Interviewer: The target is a WGR domain-containing protein, possibly one domain of it: MSNIGFRPGVPASTEDDFEVLTSYRLKGYRRFFGRLRVVRKTDGKMLYPFEGAEDIGPFATQTEALAAAQIYGERIVEGDLANPEF

The starting binder is a nanobody, numbered sequentially along its chain: QLQLQESGPGLVKPSETLSLTCTVSGGSVSSSKDFWGWIRQPPGKGLEWIGHIIAGRFTNYNPSLENRVTISVDTSKNQFSLKLSSVTAADTAVYYCARPLLHGGSGSGRRFDYRGQGTLVTVSS

All structures and outcomes here are computed, not measured, so real binding may differ.

The first trial combines the binder mutations F58Y, H103F and G109F. Does this variant gain or lose affinity?

Designer: Neither is predicted, so the starting design stays. In CDR2, Y58 keeps the target's E64, A67 and I71 but loses its F59. In CDR3, F103 trades a hydrogen bond to target E85 for packing against G79, while F109 newly reaches target E54 and Y72. These gains and losses may cancel.

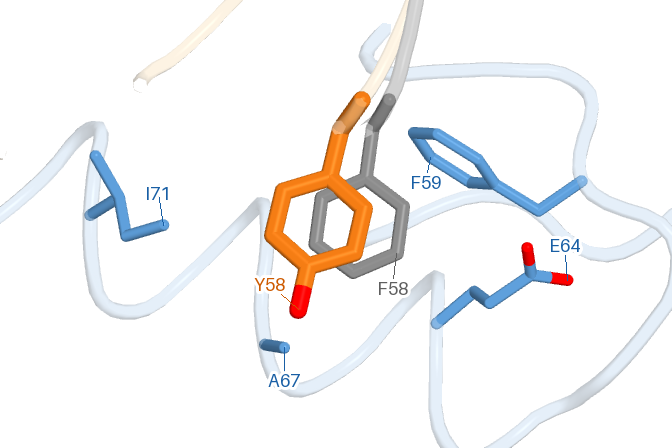
F58Y beside target F59, E64, A67 and I71, with the old side chain gray, the new one orange and target residues blue. Dashes in these pictures mark polar contacts in a single prediction; only those that persist from model to model count as bonds in the text.

Interviewer: Is binding gained or reduced with S106G and R111Y?

Designer: It is predicted to be about unchanged, and neither mutation is kept. The binder's S106 only grazes target F50 and E51, and glycine still grazes F50. Position 111, also in CDR3, makes no lasting contact as arginine or tyrosine, so there seems little to lose.

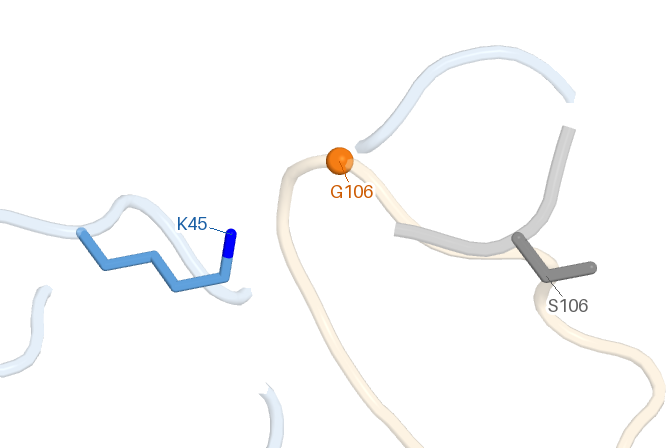
S106G with target K45, the old binder overlaid on the new pose.

Interviewer: Any binding benefit from F35Y, I54Y and L102W?

Designer: None; the set is a predicted liability and is dropped. The binder's F35, I54 and L102 together cover I71, Y72, R75 and I76 on a target helix. The variant cannot be placed reliably. Larger side chains may crowd that surface, but I cannot single one out.

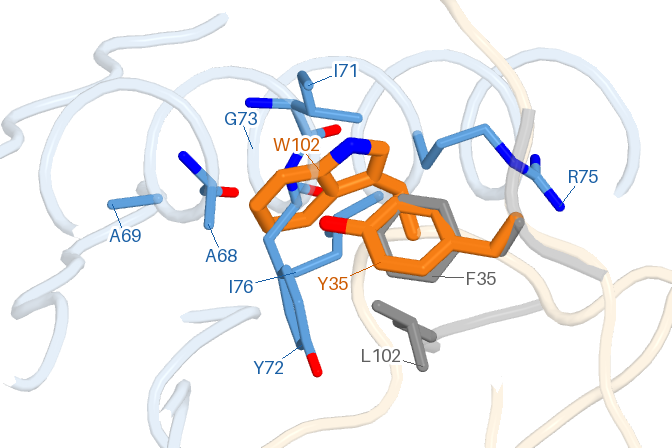
L102W and F35Y overlaid on the earlier design's pose, with target A68, A69, I71, Y72, G73, R75 and I76.

Interviewer: What does D113W do to complex formation?

Designer: It is predicted to leave it about the same, so D113 stays. This CDR3 aspartate forms a salt bridge with target R75, whereas tryptophan finds no stable contact. That suggests the bridge contributes little, as can happen when water competes for the charges.

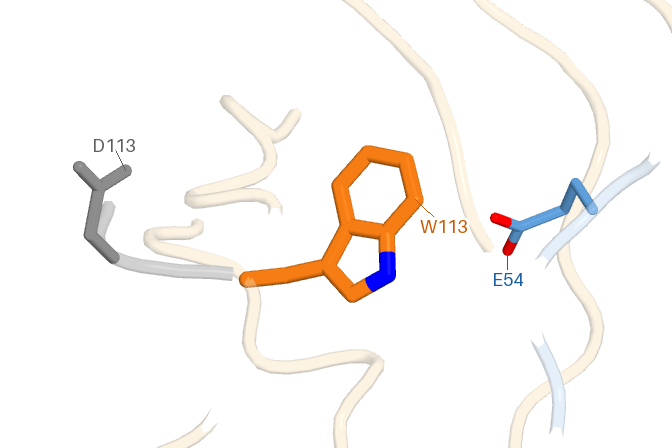
D113W with target E54, the old binder overlaid on the new pose.

Interviewer: Does a variant with K33L, F35N and L102N gain or lose affinity?

Designer: It loses predicted affinity and is set aside. The binder's K33 rests against target E74, its F35 against target I71, Y72 and R75, and its L102 against target I76. No dependable arrangement emerges afterwards. Two small polar asparagines may cover the helix poorly, though losing the lysine could also matter.

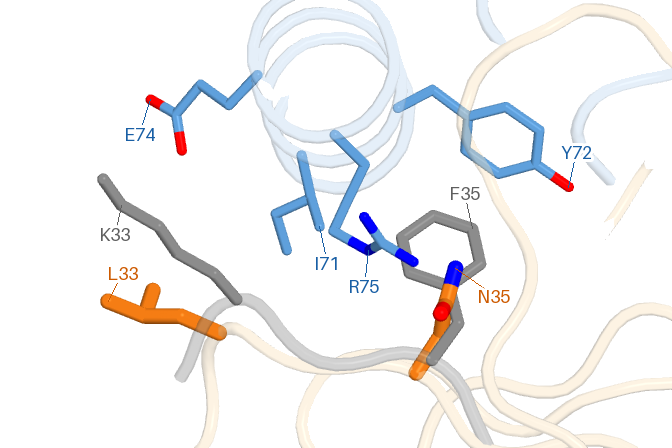
K33L and F35N overlaid on the earlier design's pose, with target I71, Y72, E74 and R75.

Interviewer: Is binding gained or reduced with H103K?

Designer: Gained, in the prediction, making this the best design so far. The CDR3 histidine hydrogen-bonds to target E85. Lysine instead lies against E85 and donates a hydrogen bond to the backbone of target N83. Its reach and positive charge probably suit this acidic loop.

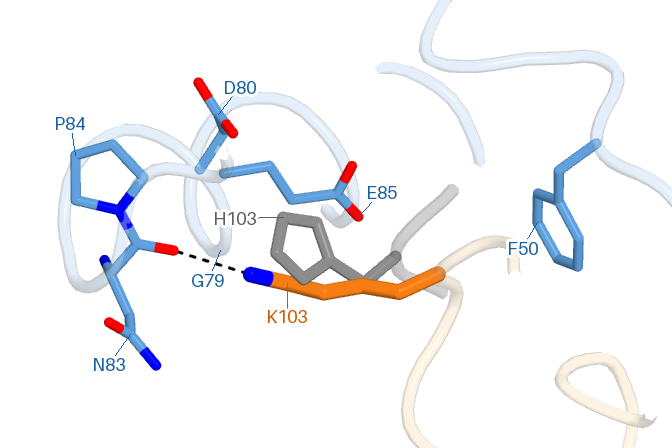
H103K with target F50, G79, D80, N83, P84 and E85.

Interviewer: Any benefit from adding F35Y alone?

Designer: No, predicted binding is worse, and F35 stays. In the best design so far, this CDR1 ring sits against target Y72 and R75. Adding just a hydroxyl leaves the binder's placement uncertain, perhaps because the site offers it neither room nor a hydrogen-bond partner.

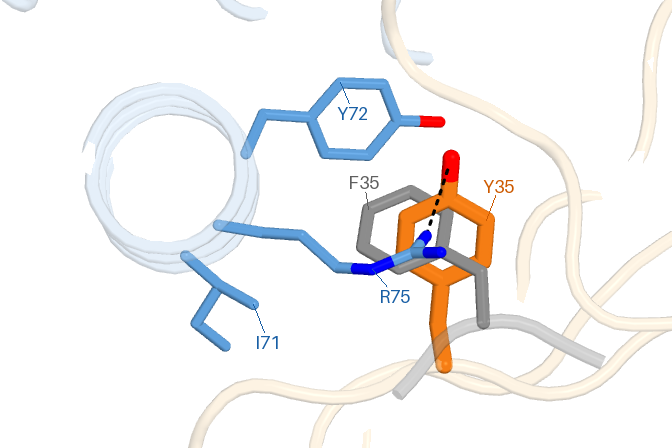
F35Y with target I71, Y72 and R75.

Interviewer: What do you predict for complex formation with F35R?

Designer: It is expected to be strongly disfavored, so phenylalanine stays again. There is no trustworthy pose to inspect, but arginine would bring a positive charge near target R75 in place of a nonpolar ring. Together with tyrosine, this suggests that binder position 35 prefers a hydrophobic side chain.

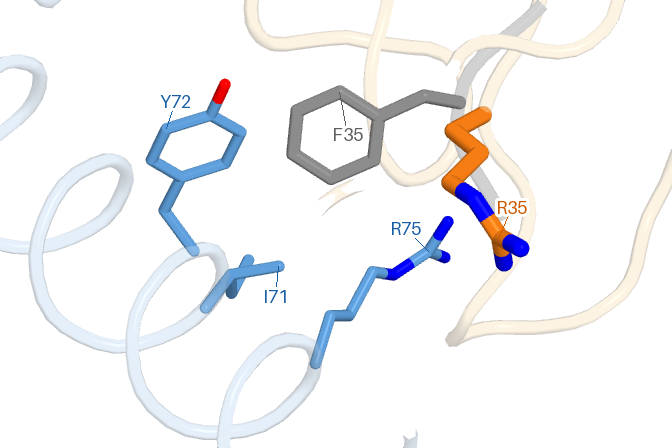
F35R with target I71, Y72 and R75.

Interviewer: Does N60Q gain or lose affinity relative to the best design so far?

Designer: It gains predicted affinity and is carried forward. This CDR2 asparagine already hydrogen-bonds to target Y72 and the backbone of D55 and G57. Glutamine keeps those bonds and adds packing against target I56, G57 and F59. The extra methylene seems to fit the loop more closely, although the binder's framework W49 loses contact with target E54.

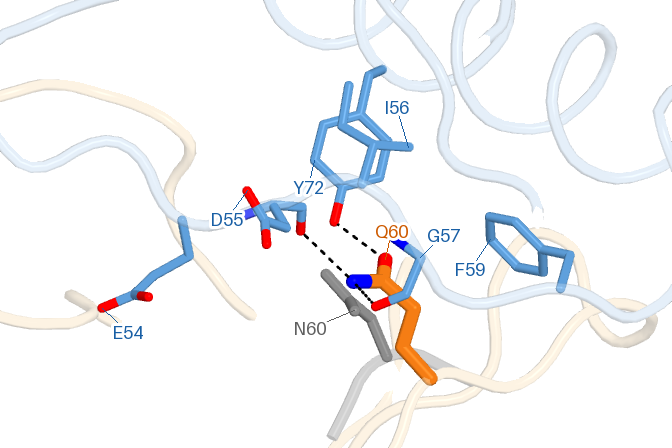
N60Q with target E54, D55, I56, G57, F59 and Y72.

Interviewer: Is binding gained or reduced with L102P and K103R?

Designer: A gain is predicted, and both are kept. Arginine retains the hydrogen bond to target N83's backbone, adds one to G79's backbone and forms a salt bridge with E85. Proline keeps leucine's contacts with target Y72 and I76 but gives up R75, which the binder's L101 now meets. The binder's A55 and F58 also gain target I71 and A68, respectively. Proline may stiffen CDR3 while arginine offers more hydrogen-bond donors, but this trial cannot separate their effects.

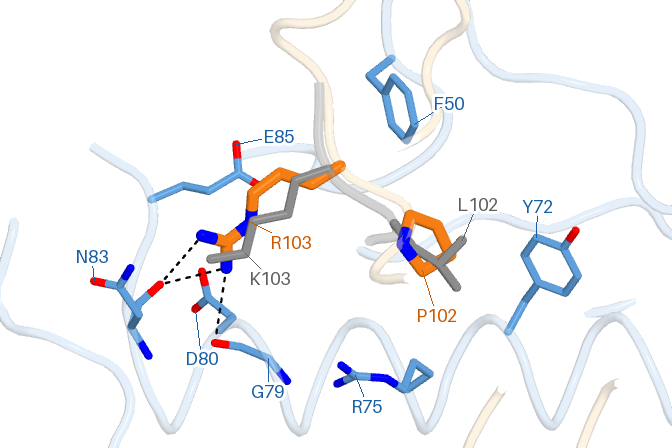
K103R and L102P with target F50, Y72, R75, G79, D80, N83 and E85.

Interviewer: Any binding benefit from F35L, A55G and G104P?

Designer: Yes, a predicted benefit, and all three join the best design so far. L35 still covers target Y72 and R75 but loses I71, and G55 only brushes that isoleucine where alanine packs against it. P104 turns a glancing contact with target F50 into packing. Elsewhere, the binder's I54 gains target F59 and A68, and its Q60 settles against target G57. Smaller side chains may let CDR2 sit closer, or proline may steady CDR3; the credit belongs to the set.

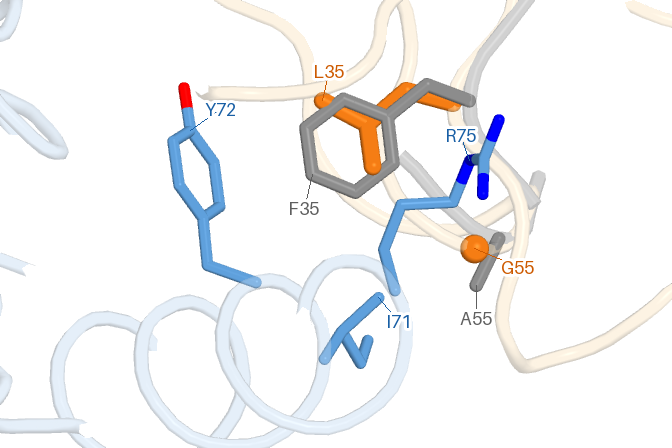
F35L and A55G with target I71, Y72 and R75.

Interviewer: How does H52W affect complex formation?

Designer: It is predicted to be strongly disfavored, so H52 stays. This CDR2 histidine hydrogen-bonds to target Y72, while tryptophan hardly touches it. The larger ring probably cannot present its nitrogen in the same geometry.

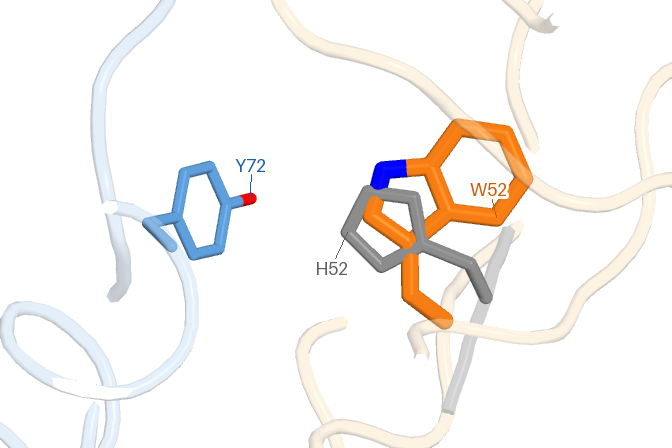
H52W with target Y72.

Interviewer: Do D34S and P102G together raise or lower affinity?

Designer: They lower predicted affinity sharply, and neither is kept. In CDR1, serine escapes aspartate's repulsion with target E78 but loses its salt bridge to R75, merely skimming I71. Glycine loses proline's packing on target Y72 and I76 and only grazes R75. The binder's L101 also leaves target G79, and its R103 loses the backbone hydrogen bonds. CDR3 may be loosening, though either mutation could contribute.

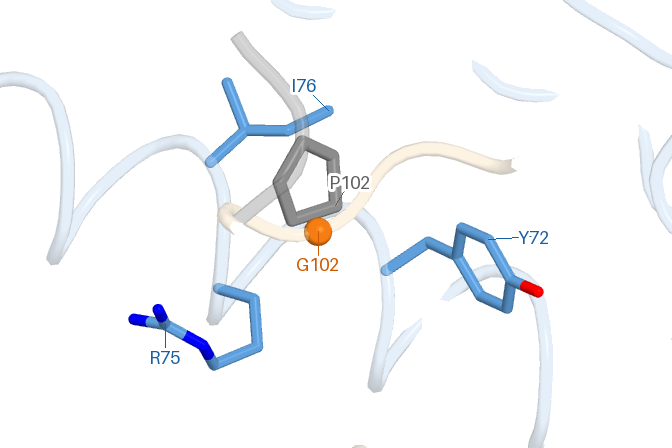
P102G with target Y72, R75 and I76, the old binder overlaid on the new pose.

Interviewer: Is binding gained or reduced by the reversion P102L?

Designer: Greatly reduced, as modelled, so proline stays. Leucine itself touches target Y72, R75 and I76, but its binder neighbors lose their hold on R75: the packing from R99 and L101, and the backbone hydrogen bond from P100. I infer that proline matters for the loop shape it imposes.

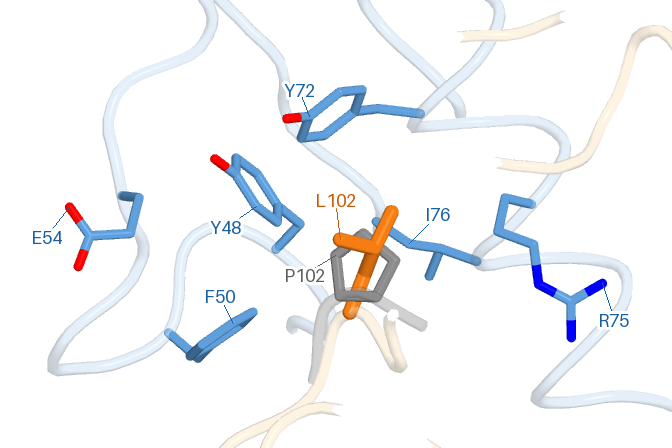
P102L with target Y48, F50, E54, Y72, R75 and I76.

Interviewer: Any benefit from P102N?

Designer: None; it is a large predicted liability and is dropped. Asparagine keeps target Y72 but loses I76. The binder's L35 and L101 also come away from target R75, and L101 from G79. Like leucine, it lacks proline's backbone constraint, and its polar amide probably suits the isoleucine poorly.

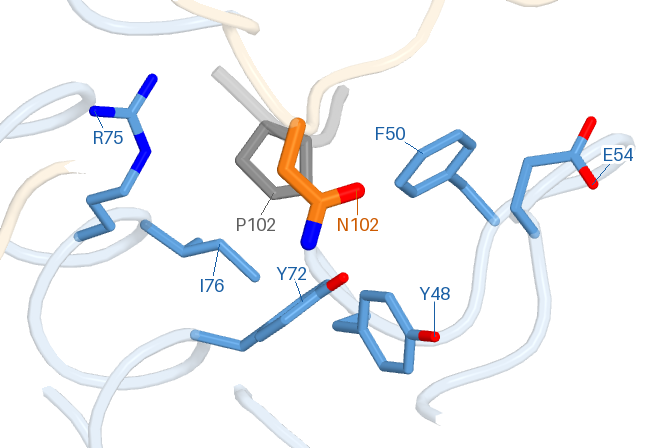
P102N with target Y48, F50, E54, Y72, R75 and I76.

Interviewer: What happens to complex formation with F58Y and R103H?

Designer: The prediction strongly disfavors it, and neither is kept. Histidine touches and hydrogen-bonds to target E85, but lacks arginine's salt bridge and its bonds to the G79 and N83 backbone. Y58 exchanges target F59 and A68 for I71. The shorter, mostly neutral histidine is a plausible cause, but tyrosine may share the blame.

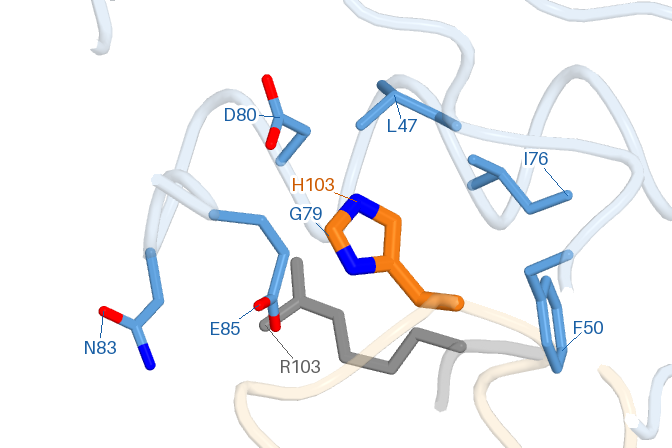
R103H with target L47, F50, I76, G79, D80, N83 and E85.

Interviewer: Does R57E gain or lose affinity?

Designer: It loses predicted affinity, so R57 stays. This CDR2 arginine only brushes target A67 and I71, and glutamate makes no consistent contact, so direct contacts explain little. Elsewhere, binder D34 loses its salt bridge to target R75, while binder R99 gains one to target E78. Added negative charge may be unwelcome near this acidic surface.

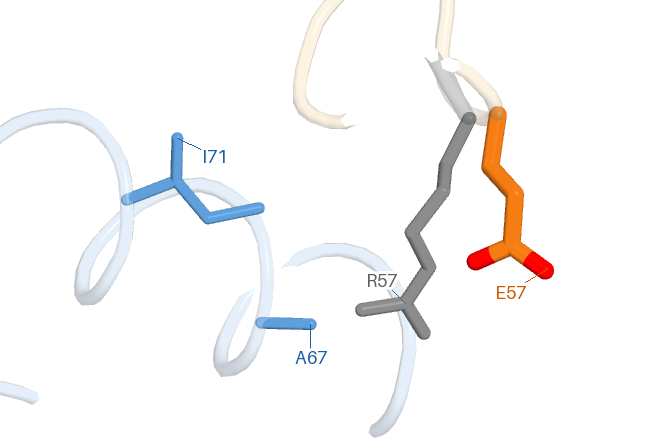
R57E with target A67 and I71.

Interviewer: Is binding gained or reduced with K33E and R103F?

Designer: Predicted binding falls steeply, and the pair is discarded. The binder's K33 forms a salt bridge with target E15 and rests on E74, while its R103 engages target G79, N83 and E85. The variant has no reliable placement. Reversing one positive charge and removing another probably spoils the match to those glutamates, though their shares are unknown.

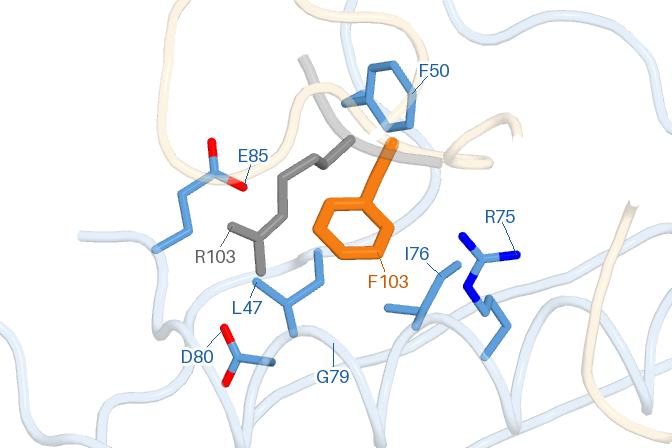
R103F with target L47, F50, R75, I76, G79, D80 and E85.

Interviewer: Any binding benefit from I54E?

Designer: No, it carries a large predicted penalty, and I54 stays. Isoleucine nestles among target F59, A68, I71 and Y72; glutamate keeps only I71 and Y72. The binder's H52 and Q60 lose their hydrogen bonds to target Y72, and its D34 loses the bridge to R75. Burying a charge in this hydrophobic patch probably unsettles its surroundings.

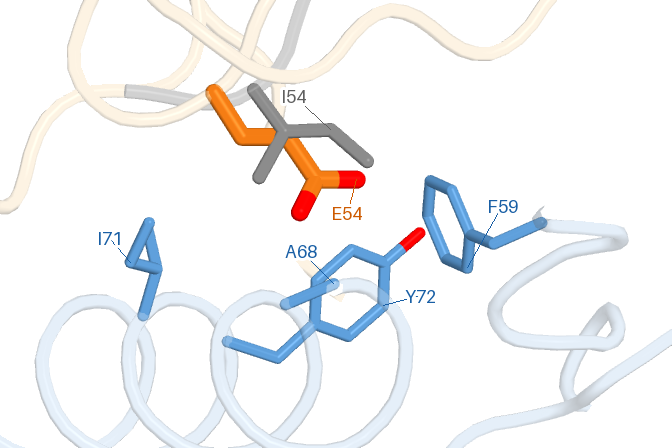
I54E with target F59, A68, I71 and Y72.

Interviewer: Which design is best overall?

Designer: The one carrying F35L, A55G, N60Q, L102P, H103R and G104P relative to the start. It is predicted to bind far better than the starting design, with a confidently modelled interface.

Its sequence is: QLQLQESGPGLVKPSETLSLTCTVSGGSVSSSKDLWGWIRQPPGKGLEWIGHIIGGRFTQYNPSLENRVTISVDTSKNQFSLKLSSVTAADTAVYYCARPLPRPGSGSGRRFDYRGQGTLVTVSS

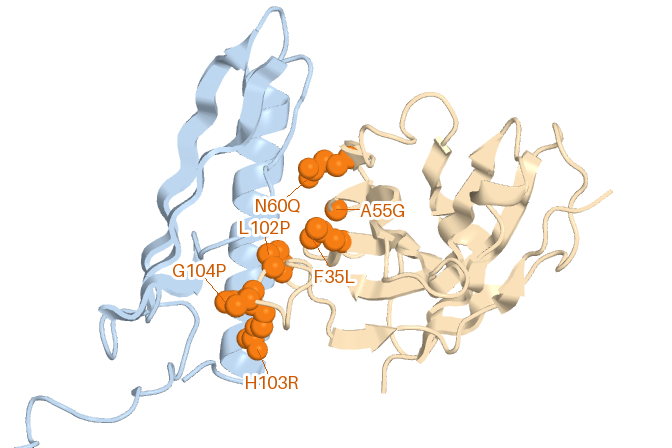
The whole final complex, with the target pale blue, the binder pale orange and side chains that differ from the start as orange spheres.

Interviewer: What does this target want from a binder?

Designer: The predictions favor hydrophobic cover for the target helix around A68, I71, Y72, R75 and I76, supplied by the binder's I54, F58, P102 and a leucine or phenylalanine at 35. Beside these, they favor well-fitted polar groups: binder H52 and Q60 hydrogen-bond to target Y72, and the glutamine also holds the neighboring loop's backbone.

In CDR3, they favor proline at 102, apparently for its shape, and a long positive side chain at 103 to reach target N83 and E85. The binder's P104 covers target F50, though its contribution is not isolated. Binder K33, D34 and R110 pair with target E15, R75 and E54, respectively, while the bridge from binder D113 appears dispensable in the starting design.

The predictions argue against polar or charged replacements at binder position 35, negative charge at 54 or 57, tryptophan at 52, and giving up proline at 102, even for a side chain that itself touches more of the target.